# Side-chain substitutions in a minibinder against a ChsH2 zinc ribbon protein

The starting design is an 87-residue minibinder modelled against a ChsH2 rubredoxin-like zinc ribbon domain-containing protein from Pseudooceanicola. Nothing here is measured in the laboratory: every structure and outcome is a computational prediction.

Target sequence: MQLEKPDLYRLAEDGRTLVLRAARCGACDALTFPISPYGCTACGAPADRVREEAMAGAAQLLTFITIHQKLVPTITAPCVVGEARLANGAIQEIMLEGGEERFADDMEIVAVPVELARKDGPVIGCRFVPATEVS

Starting binder: GFFDPEEEAILRELLRHQRENPNAGYEVVMLFENKETGEYVLSEEPEYAETEEEAREIYRENRRDYEENPEDYEDEDYTIVSIVPLR

Folding the sequences together gives this model.
């Protein structure tokens, strides 16, 4: 079964969560997400100074909304989307799993694999759930 | 990111609005695109509701009005992108 976005994440060794594929800069030591093929997005160092480093999928949910109507082709409504602080401190728009009643501002959340139906068979998507639901 | 850049820009504006306008209720907002710059902006006067059901009804009414009168949702500078019920 393929990952929906293999450039962004992969299964963690626990087989139950995801890790994010981040870029560690050898010039400025920044950890950035996602990986740019053109080099470090923090300082501009060339790509040969940047290496992939797994970043924990743990995050803190800052705010979230429910989208009740399809806005763009790739989002199926209804869906809950959020603004989360990732492990590297960056703020990223993310997709949450399940309904808004599961979540609260400032909640600890974690990236998990979710099976998504596709025409060519299921794929593994990345969604965030309350961290207390994953031991 | 997890979304295409255009999707991310839309979501960022909606999430910024939610963060800057916390309330106890639900709201229905309209999202517009500036035809010249491509920037997204929200309607200045959201409609508020006390319950999710009331917000969905407001959304349905606004959606119907848009479908019947689409010319009212575009002018020289802006065009509507979406009508968004939020919590």
């Amino acid at each position: 079964m393929q990952l929906e976005k293999p450039d962004l994440y992969r299964l963690a060794e626990d087989g139950r969560t995801l890790v994010l594929r981040a870029a560690r800069c050898g010039a400025c030591d920044a950890l950035t997400f996602p990986i740019s093929p053109y080099g470090c997005t923090a300082c501009g160092a060339p790509a040969d100074r940047v290496r992939e480093e797994a970043m924990a999928g743990a995050a803190q949910l800052l705010t979230f909304i429910t989208i009740h109507q399809k806005l763009v082709p790739t989002i199926t409504a209804p869906c809950v989307v959020g603004e989360a602080r990732l492990a590297n401190g960056a703020i990223q728009e993310i997709m949450l799993e399940g309904g808004e009643e599961r979540f609260a501002d400032d909640m600890e959340i974690v990236a998990v694999p979710v099976e998504l139906a596709r025409k060519d068979g299921p794929v593994i998507g990345c969604r965030f759930v309350p961290a207390t639901e994953v031991s | 990111g997890f979304f295409d850049p255009e999707e991310e820009a839309i979501l960022r504006e909606l999430l910024r609005h939610q963060r800057e306008n916390p309330n106890a209720g639900y709201e229905v907002v309209m999202l517009f695109e500036n035809k010249e710059t491509g920037e997204y902006v929200l309607s200045e006067e959201p409609e508020y509701a006390e319950t999710e059901e009331e917000a969905r009804e407001i959304y349905r009414e606004n959606r119907r009005d848009y479908e019947e009168n689409p010319e009212d949702y575009e002018d020289e500078d802006y065009t509507i992108v979406s009508i968004v019920p939020l919590r």

In the binder's N-terminal loop, Phe2 and Phe3 rest against largely hydrophobic target surface. Its first helix crosses the target strands bearing Ile65, Val81 and Glu93, while its last strand runs past target His68 and Leu71 toward Glu100. Each trial alters the incumbent, the best design so far, and is compared with it.

## Trial 1: Leu15Gln

Leu15, in the binder's first helix, packs against target Thr63, Phe64, Ile65, Gly82 and Glu83. Glutamine underperforms in silico and is discarded. It hydrogen-bonds to target Thr63, Glu93 and the Val81 backbone, but leaves Phe64 and Gly82, and binder Arg12 loses its salt bridge to Glu93. The polar bonds apparently do not repay these losses.

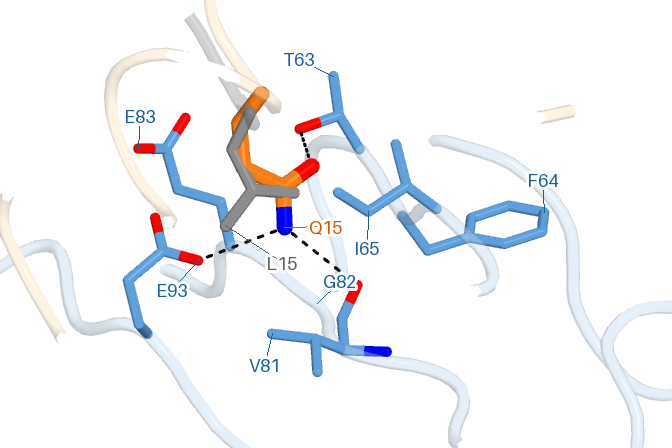
Leu15Gln near target Thr63, Ile65, Val81 and Glu93, with the old side chain gray, the new one orange and target residues blue. Throughout, dashed lines are the polar contacts of just the one model drawn; a bond that most other predictions lack is treated as absent in the text.

## Trial 2: Phe2His + Phe3Leu

Binder Phe2 nestles among target Leu8, Leu20, Phe33, Gln92, Ile94, Cys126 and Phe128, while Phe3 covers Ile75, Val81, Glu93, Ile94 and Met95. The variant ranks far lower and is dropped. It cannot be placed reliably on the target, suggesting that one or both phenyl rings anchor the complex.

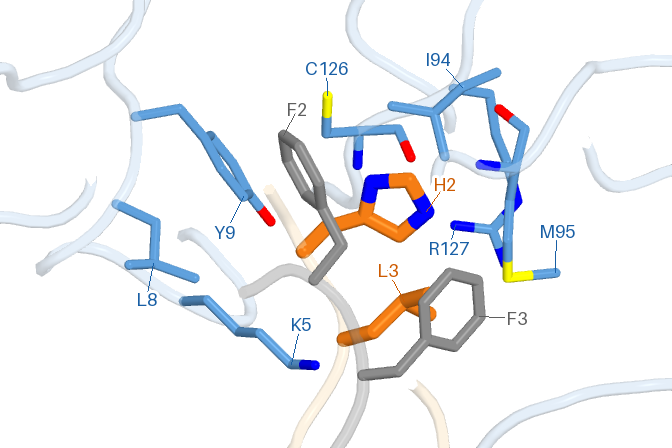
Phe2His + Phe3Leu with target Leu8, Ile94, Met95 and Cys126.

## Trial 3: Arg87Val

The binder's C-terminal Arg87 lies against target Glu100. Valine is predicted to weaken binding, so arginine stays. The short side chain meets target His68 instead, and probably lacks the reach and positive charge that suit Glu100.

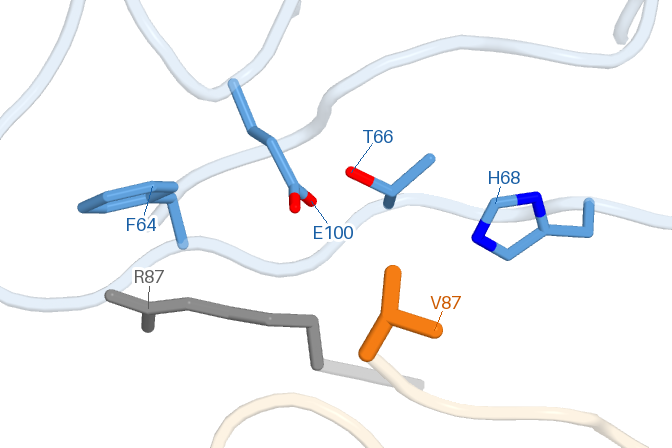
Arg87Val near target Thr66, His68 and Glu100.

## Trial 4: Gln18Arg + Val84Ile

Gln18 in the binder's first helix touches target Ile65, and Val84 in its last strand touches target Leu71. The pair comes out ahead in the prediction and becomes the incumbent. Arg18 spans target Thr63 and Ile65, Ile84 keeps Leu71, and binder Ile10 and Glu52 gain contact with Leu71 and His68, respectively. Longer side chains may fill out the interface, although neither substitution can be credited alone.

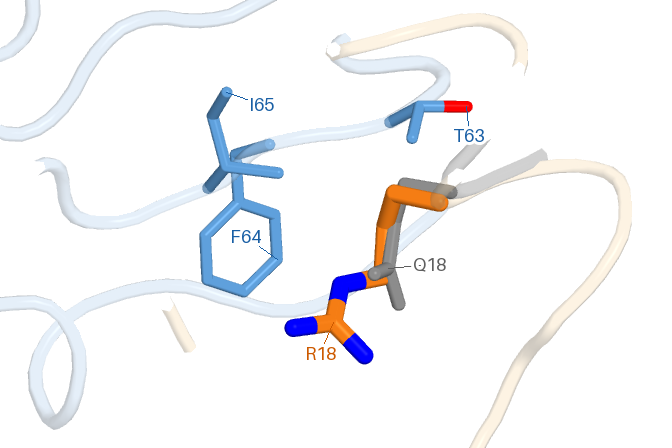
Gln18Arg beside target Thr63, Phe64 and Ile65.

## Trial 5: Leu86Thr + Arg87Phe

Binder Leu86 only grazes target Thr66 and His68. In the incumbent, Arg87 makes a salt bridge with target Glu100 and a backbone hydrogen bond with Thr66. This variant ranks lower and is set aside. Thr86 remains peripheral, while Phe87 keeps the backbone bond but exchanges Glu100 for His68. Losing the salt bridge is a plausible cause, as is losing the backbone bond between binder Pro85 and His68.

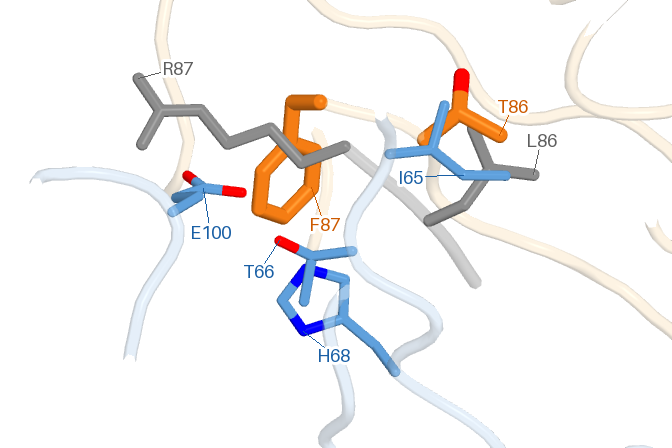
Leu86Thr + Arg87Phe near target Ile65, Thr66, His68 and Glu100.

## Trial 6: Leu14Arg + Arg87Gln

Leu14 in the binder's first helix rests on target Ile65, and Arg87 engages target Thr66 and Glu100. The combination falls far behind in the prediction and is not kept. No dependable arrangement emerges. Placing a charge against hydrophobic Ile65 while removing the one facing Glu100 may compound the damage.

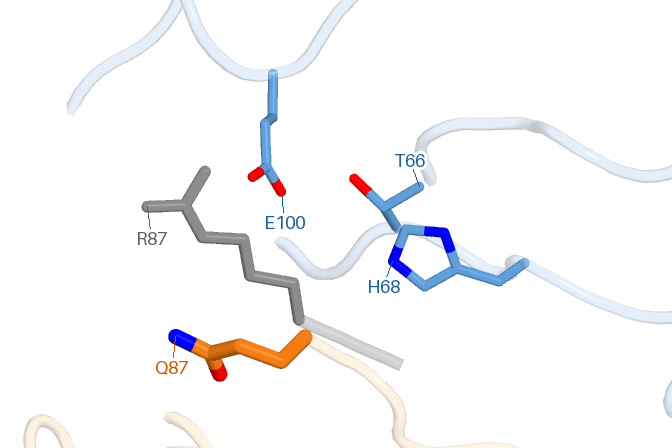
Arg87Gln with target Thr66, His68 and Glu100.

## Trial 7: Glu7Gln + Glu8Lys

Early in the binder's first helix, Glu7 contacts target Val72 and Pro73, while Glu8 hydrogen-bonds to target Gln92 near the like charge of Glu93. The ranking is essentially unchanged, and the incumbent stands. Lys8 keeps the hydrogen bond and forms a salt bridge with Glu93, but Gln7 retains only Val72. The improved charge pairing may be worth little, or may be offset by lost packing.

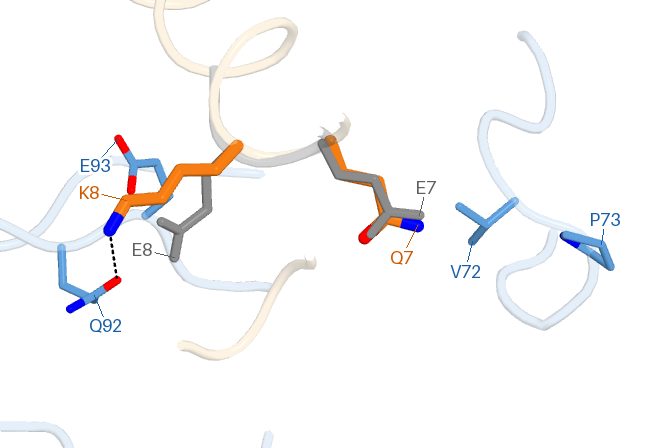
Glu7Gln + Glu8Lys beside target Val72, Pro73, Gln92 and Glu93.

## Trial 8: Phe3Arg + Glu7Lys

Binder Phe3 lies on target Ile75, Glu93, Ile94 and Met95, and Glu7 on target Val72 and Pro73. These substitutions are predicted to weaken binding greatly and are rejected. Lys7 still finds Val72 and adds Ile75, but Arg3 abandons the ring's site and merely brushes target Lys5. The vacated hydrophobic patch is the likelier explanation.

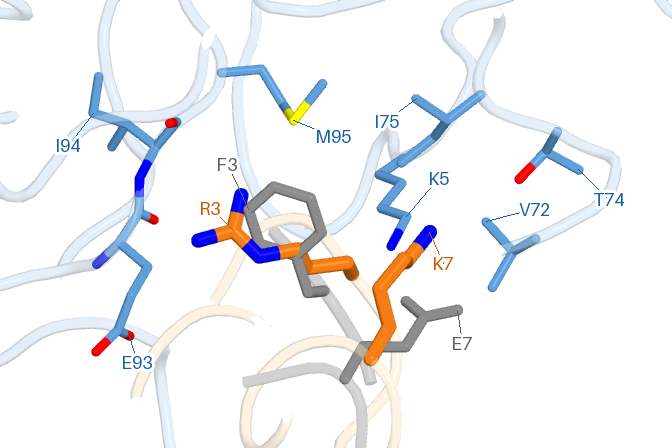
Phe3Arg + Glu7Lys with target Lys5, Val72, Ile75, Ile94 and Met95.

## Trial 9: Ile84Phe + Arg87Leu

In the binder's last strand, Ile84 meets target Leu71, and Arg87 bonds to target Thr66 and Glu100. The variant underperforms in silico, leaving the incumbent in place. Phe84 still reaches Leu71, but Leu87 touches only target His68. The backbone bonds from binder positions 85 and 87 vanish along with the salt bridge, suggesting a loosened strand.

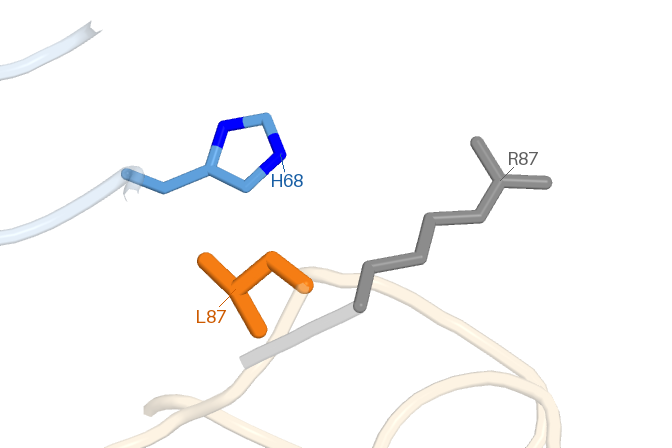
Arg87Leu beside target His68, with the old binder superimposed on the new pose.

## Trial 10: Pro85Leu

Pro85, in the same binder strand, shares a backbone hydrogen bond with target His68 and packs against His68 and Gln69. Leucine outperforms it in silico and is carried forward. Leu85 preserves both His68 interactions but adds no partner, so the contacts do not explain the gain. Proline restricts the backbone and lacks an amide hydrogen, and leucine may simply suit a strand better.

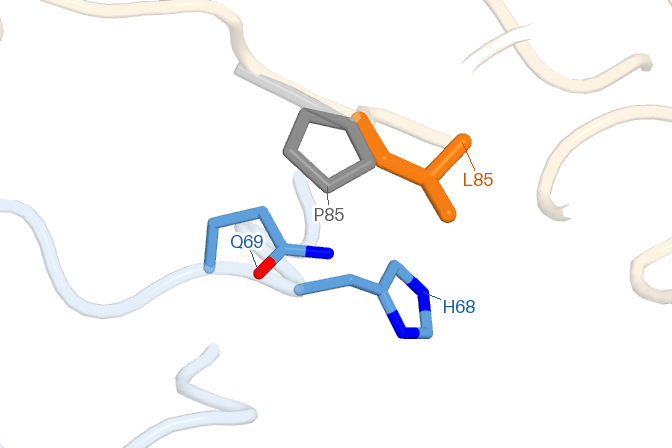
Pro85Leu next to target His68 and Gln69.

## Trial 11: Leu11Arg + Leu14Arg

These leucines in the binder's first helix cover target Val81 and Ile65, respectively. With arginines, the design ranks far lower and is discarded. Its position on the target becomes uncertain, plausibly because charged groups are costly to bury against aliphatic side chains. Leu14Arg also features in trial 6, but neither trial isolates it.

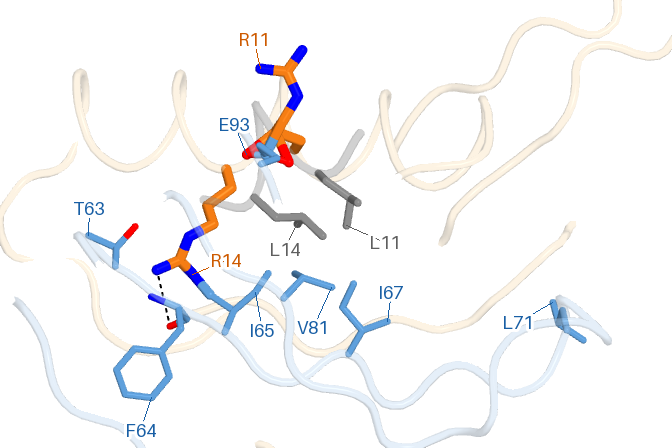
Leu11Arg + Leu14Arg with target Ile65, Ile67, Val81 and Glu93.

## Trial 12: Arg19Tyr + Ser82Ile

Arg19 in the binder's first helix forms a salt bridge with target Glu83, while Ser82 in its last strand skims target Leu71. The prediction comes out about level, so neither substitution is adopted. Tyr19 gives up the bridge and hardly reaches target Thr63, and Ile82 only brushes target Gln69, Lys70 and Leu71. The bridge seems dispensable here, unless Ile82 compensates.

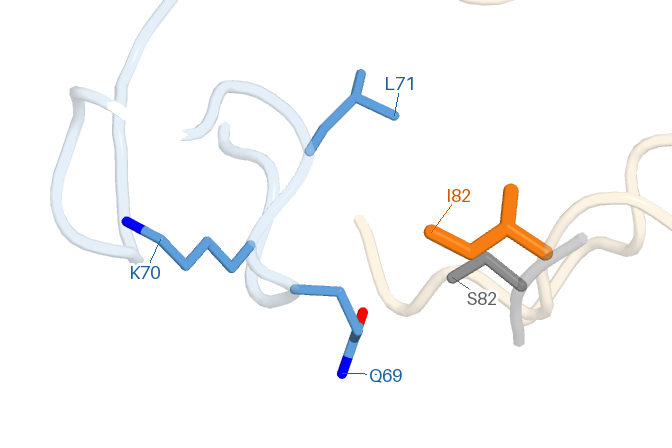
Ser82Ile near target Gln69, Lys70 and Leu71.

## Trial 13: Leu86Val + Arg87Ala

Binder Leu86 now contacts target Ile67, while Arg87 still holds target Thr66 and Glu100. The shorter pair comes out behind in the prediction and is dropped. Val86 keeps Ile67 and Ala87 keeps the Thr66 backbone bond. The evident loss is Glu100, which points again to the arginine side chain.

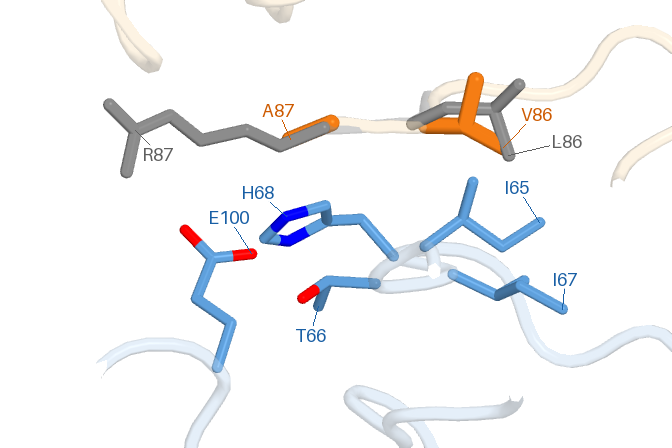
Leu86Val + Arg87Ala near target Thr66, Ile67 and Glu100.

## Trial 14: Ile10Tyr + Leu15His

Binder Ile10 makes marginal contact with target Leu71, whereas Leu15 sits on target Thr63, Phe64, Ile65, Gly82 and Glu83. The variant ranks lower and is not retained. Tyr10 hydrogen-bonds to target Lys70 and Thr74 and meets Ile75. His15 preserves the packing and bonds to target Glu93 and the Val81 backbone, yet binder Arg12 loses its Glu93 salt bridge, as in trial 1. Burying a polar group at position 15 may cost more than its bonds return, though Tyr10 could contribute.

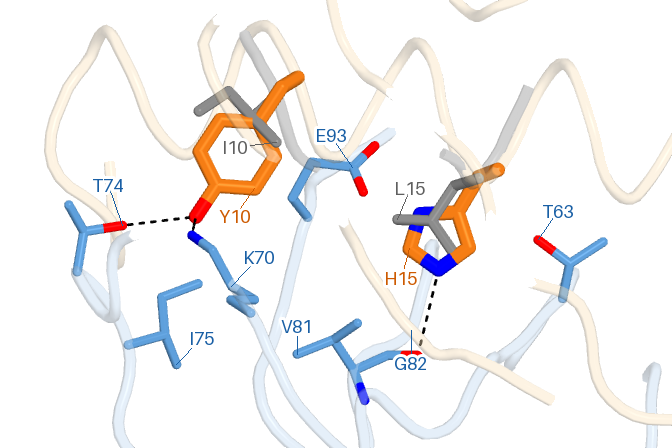
Ile10Tyr + Leu15His with target Lys70, Thr74, Val81 and Glu93.

## Trial 15: Phe3Leu + Arg12Ile

Binder Phe3 spans target Ile75, Glu93, Ile94 and Met95, and Arg12 forms a salt bridge with that same Glu93. A large weakening of binding is predicted, and the incumbent stays. Leu3 reaches only Met95, while Ile12 touches Glu93 without complementing its charge. Hydrophobicity alone may be insufficient at position 3, but the lost bridge confounds this reading.

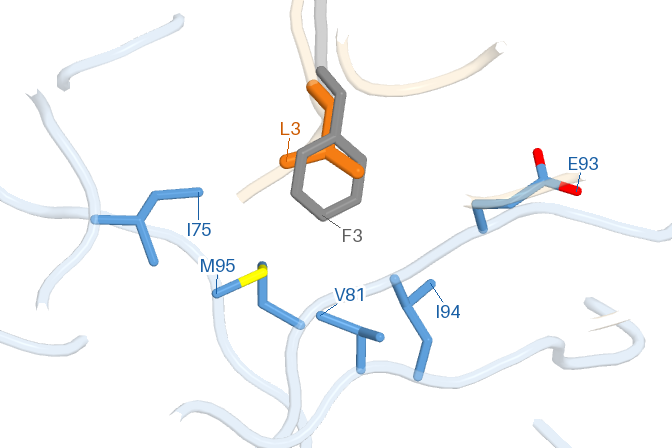
Phe3Leu with target Ile75, Val81, Glu93, Ile94 and Met95.

## Trial 16: Glu27Ser + Met30Ile

Both residues lie in the binder's first strand, with no persistent target contact. The pair outperforms the incumbent in silico and replaces it. Neither new residue engages the target steadily, although binder Leu14 gains target Ile67. The contacts offer little explanation; an indirect effect on the fold is possible, since β-branched isoleucine favors strands.

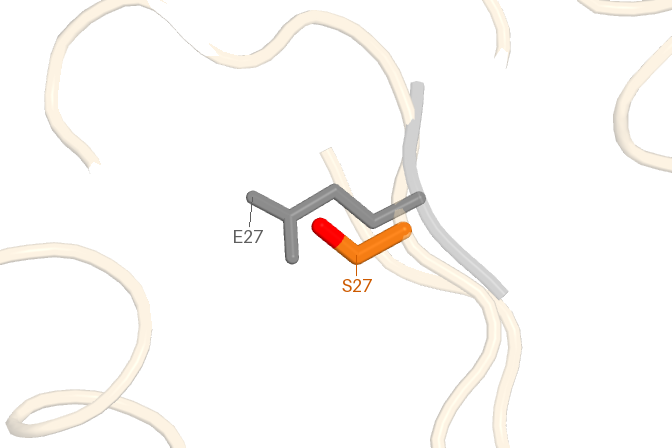
Glu27Ser, with no target residue near enough to be drawn.

## Trial 17: Glu8Arg + Leu15Ser

Binder Glu8 hydrogen-bonds to target Gln92 and lies against Glu93, while Leu15 covers target Thr63, Phe64, Ile65, Val81 and Gly82. This variant underperforms in silico and is set aside. Arg8 loses the hydrogen bond and scarcely meets Glu93, and Ser15 touches only target Glu83. Serine is probably too small and polar to replace the leucine's packing.

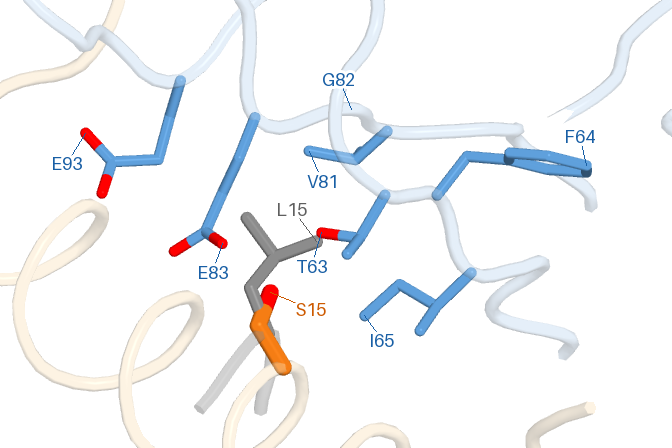
Leu15Ser near target Thr63, Phe64, Ile65, Val81 and Glu83.

## Trial 18: Phe2Glu + Leu86Tyr

Binder Phe2 occupies the pocket lined by target Leu8, Leu20, Phe33, Ile94 and Phe128, while Leu86 lightly touches target Thr66 and His68. The design comes out far behind in the prediction and is rejected. Glu2 leaves the pocket, forming a salt bridge with target Arg127 and a backbone hydrogen bond to Lys5, close to the like-charged target Glu4. Tyr86 gains target Ile65 and Ile67, but the empty pocket probably outweighs these additions.

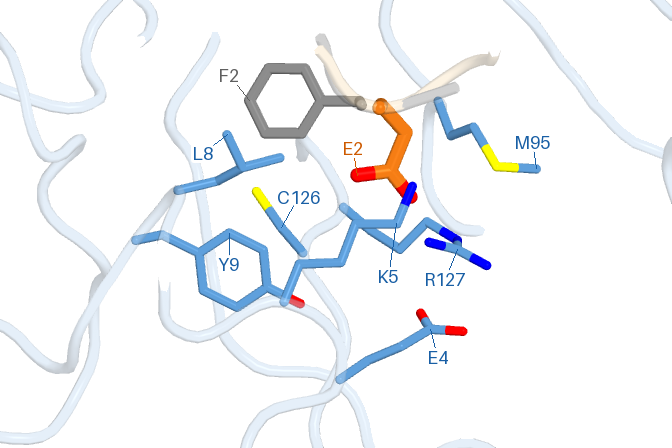
Phe2Glu with target Glu4, Lys5, Leu8 and Arg127.

## Trial 19: Ile10Leu + Arg19Tyr

Binder Ile10 grazes target Leu71, and Arg19 pairs with target Glu83. The variant ranks far lower, so the incumbent remains. Leu10 packs against Leu71, Tyr19 has no lasting partner, and binder Glu7, Leu14 and Arg18 lose target Val72, Ile67 and Thr63, respectively. Because Arg19Tyr is tolerated in trial 12, the lost salt bridge alone is an unconvincing cause. The helix may have shifted, but the contacts do not account for so large a drop.

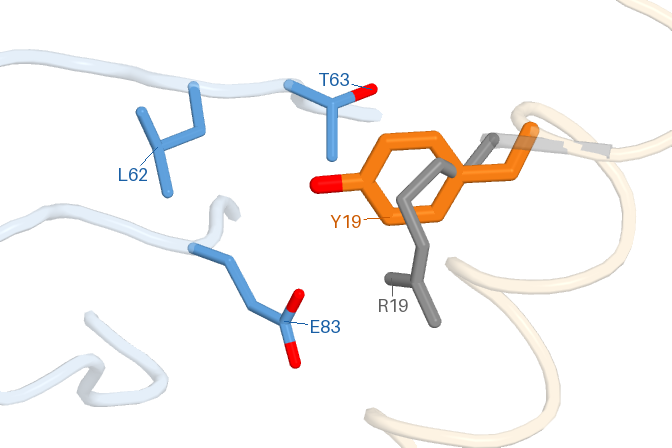
Arg19Tyr near target Leu62, Thr63 and Glu83.

## The final design and what the target favors

The best design overall, from trial 16, carries Gln18Arg + Glu27Ser + Met30Ile + Val84Ile + Pro85Leu. It ranks far higher than the start, and its interface is predicted with confidence.

Final binder: GFFDPEEEAILRELLRHRRENPNAGYSVVILFENKETGEYVLSEEPEYAETEEEAREIYRENRRDYEENPEDYEDEDYTIVSIILLR

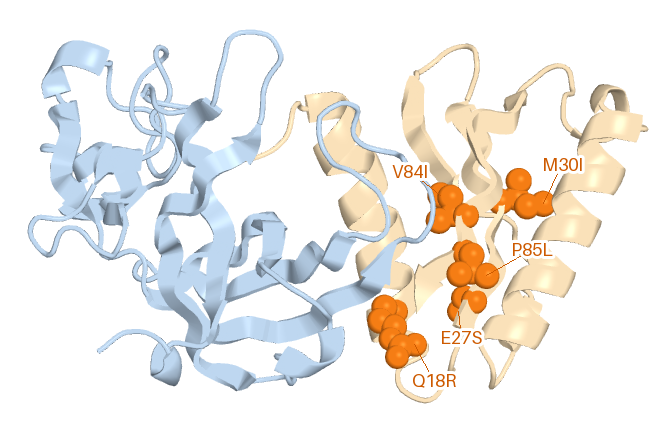
The final complex, with the target pale blue, the binder pale orange and side chains that differ from the start as orange spheres.

The predictions favor large aromatic side chains at binder positions 2 and 3, filling the pocket around target Leu8, Phe33 and Phe128 and the patch around Ile75, Ile94 and Met95. Along the first helix, they favor leucines at 11, 14 and 15 over target Val81 and Ile65. Of these five positions, only 15 is tested alone.

At the margins, the predictions favor arginine at binder position 87, facing target Glu100, and are consistent with keeping Arg12 opposite target Glu93. They prefer leucine to proline at 85, where the binder's backbone pairs with target His68. Arg18 with Ile84, and Ser27 with Ile30, are supported only as pairs.

The changes to avoid, on this computed evidence, are shrinking either phenylalanine, putting polar or charged groups on the helix's hydrophobic face, and removing the terminal arginine. New hydrogen bonds and salt bridges are not predicted to make up for displaced hydrophobic side chains.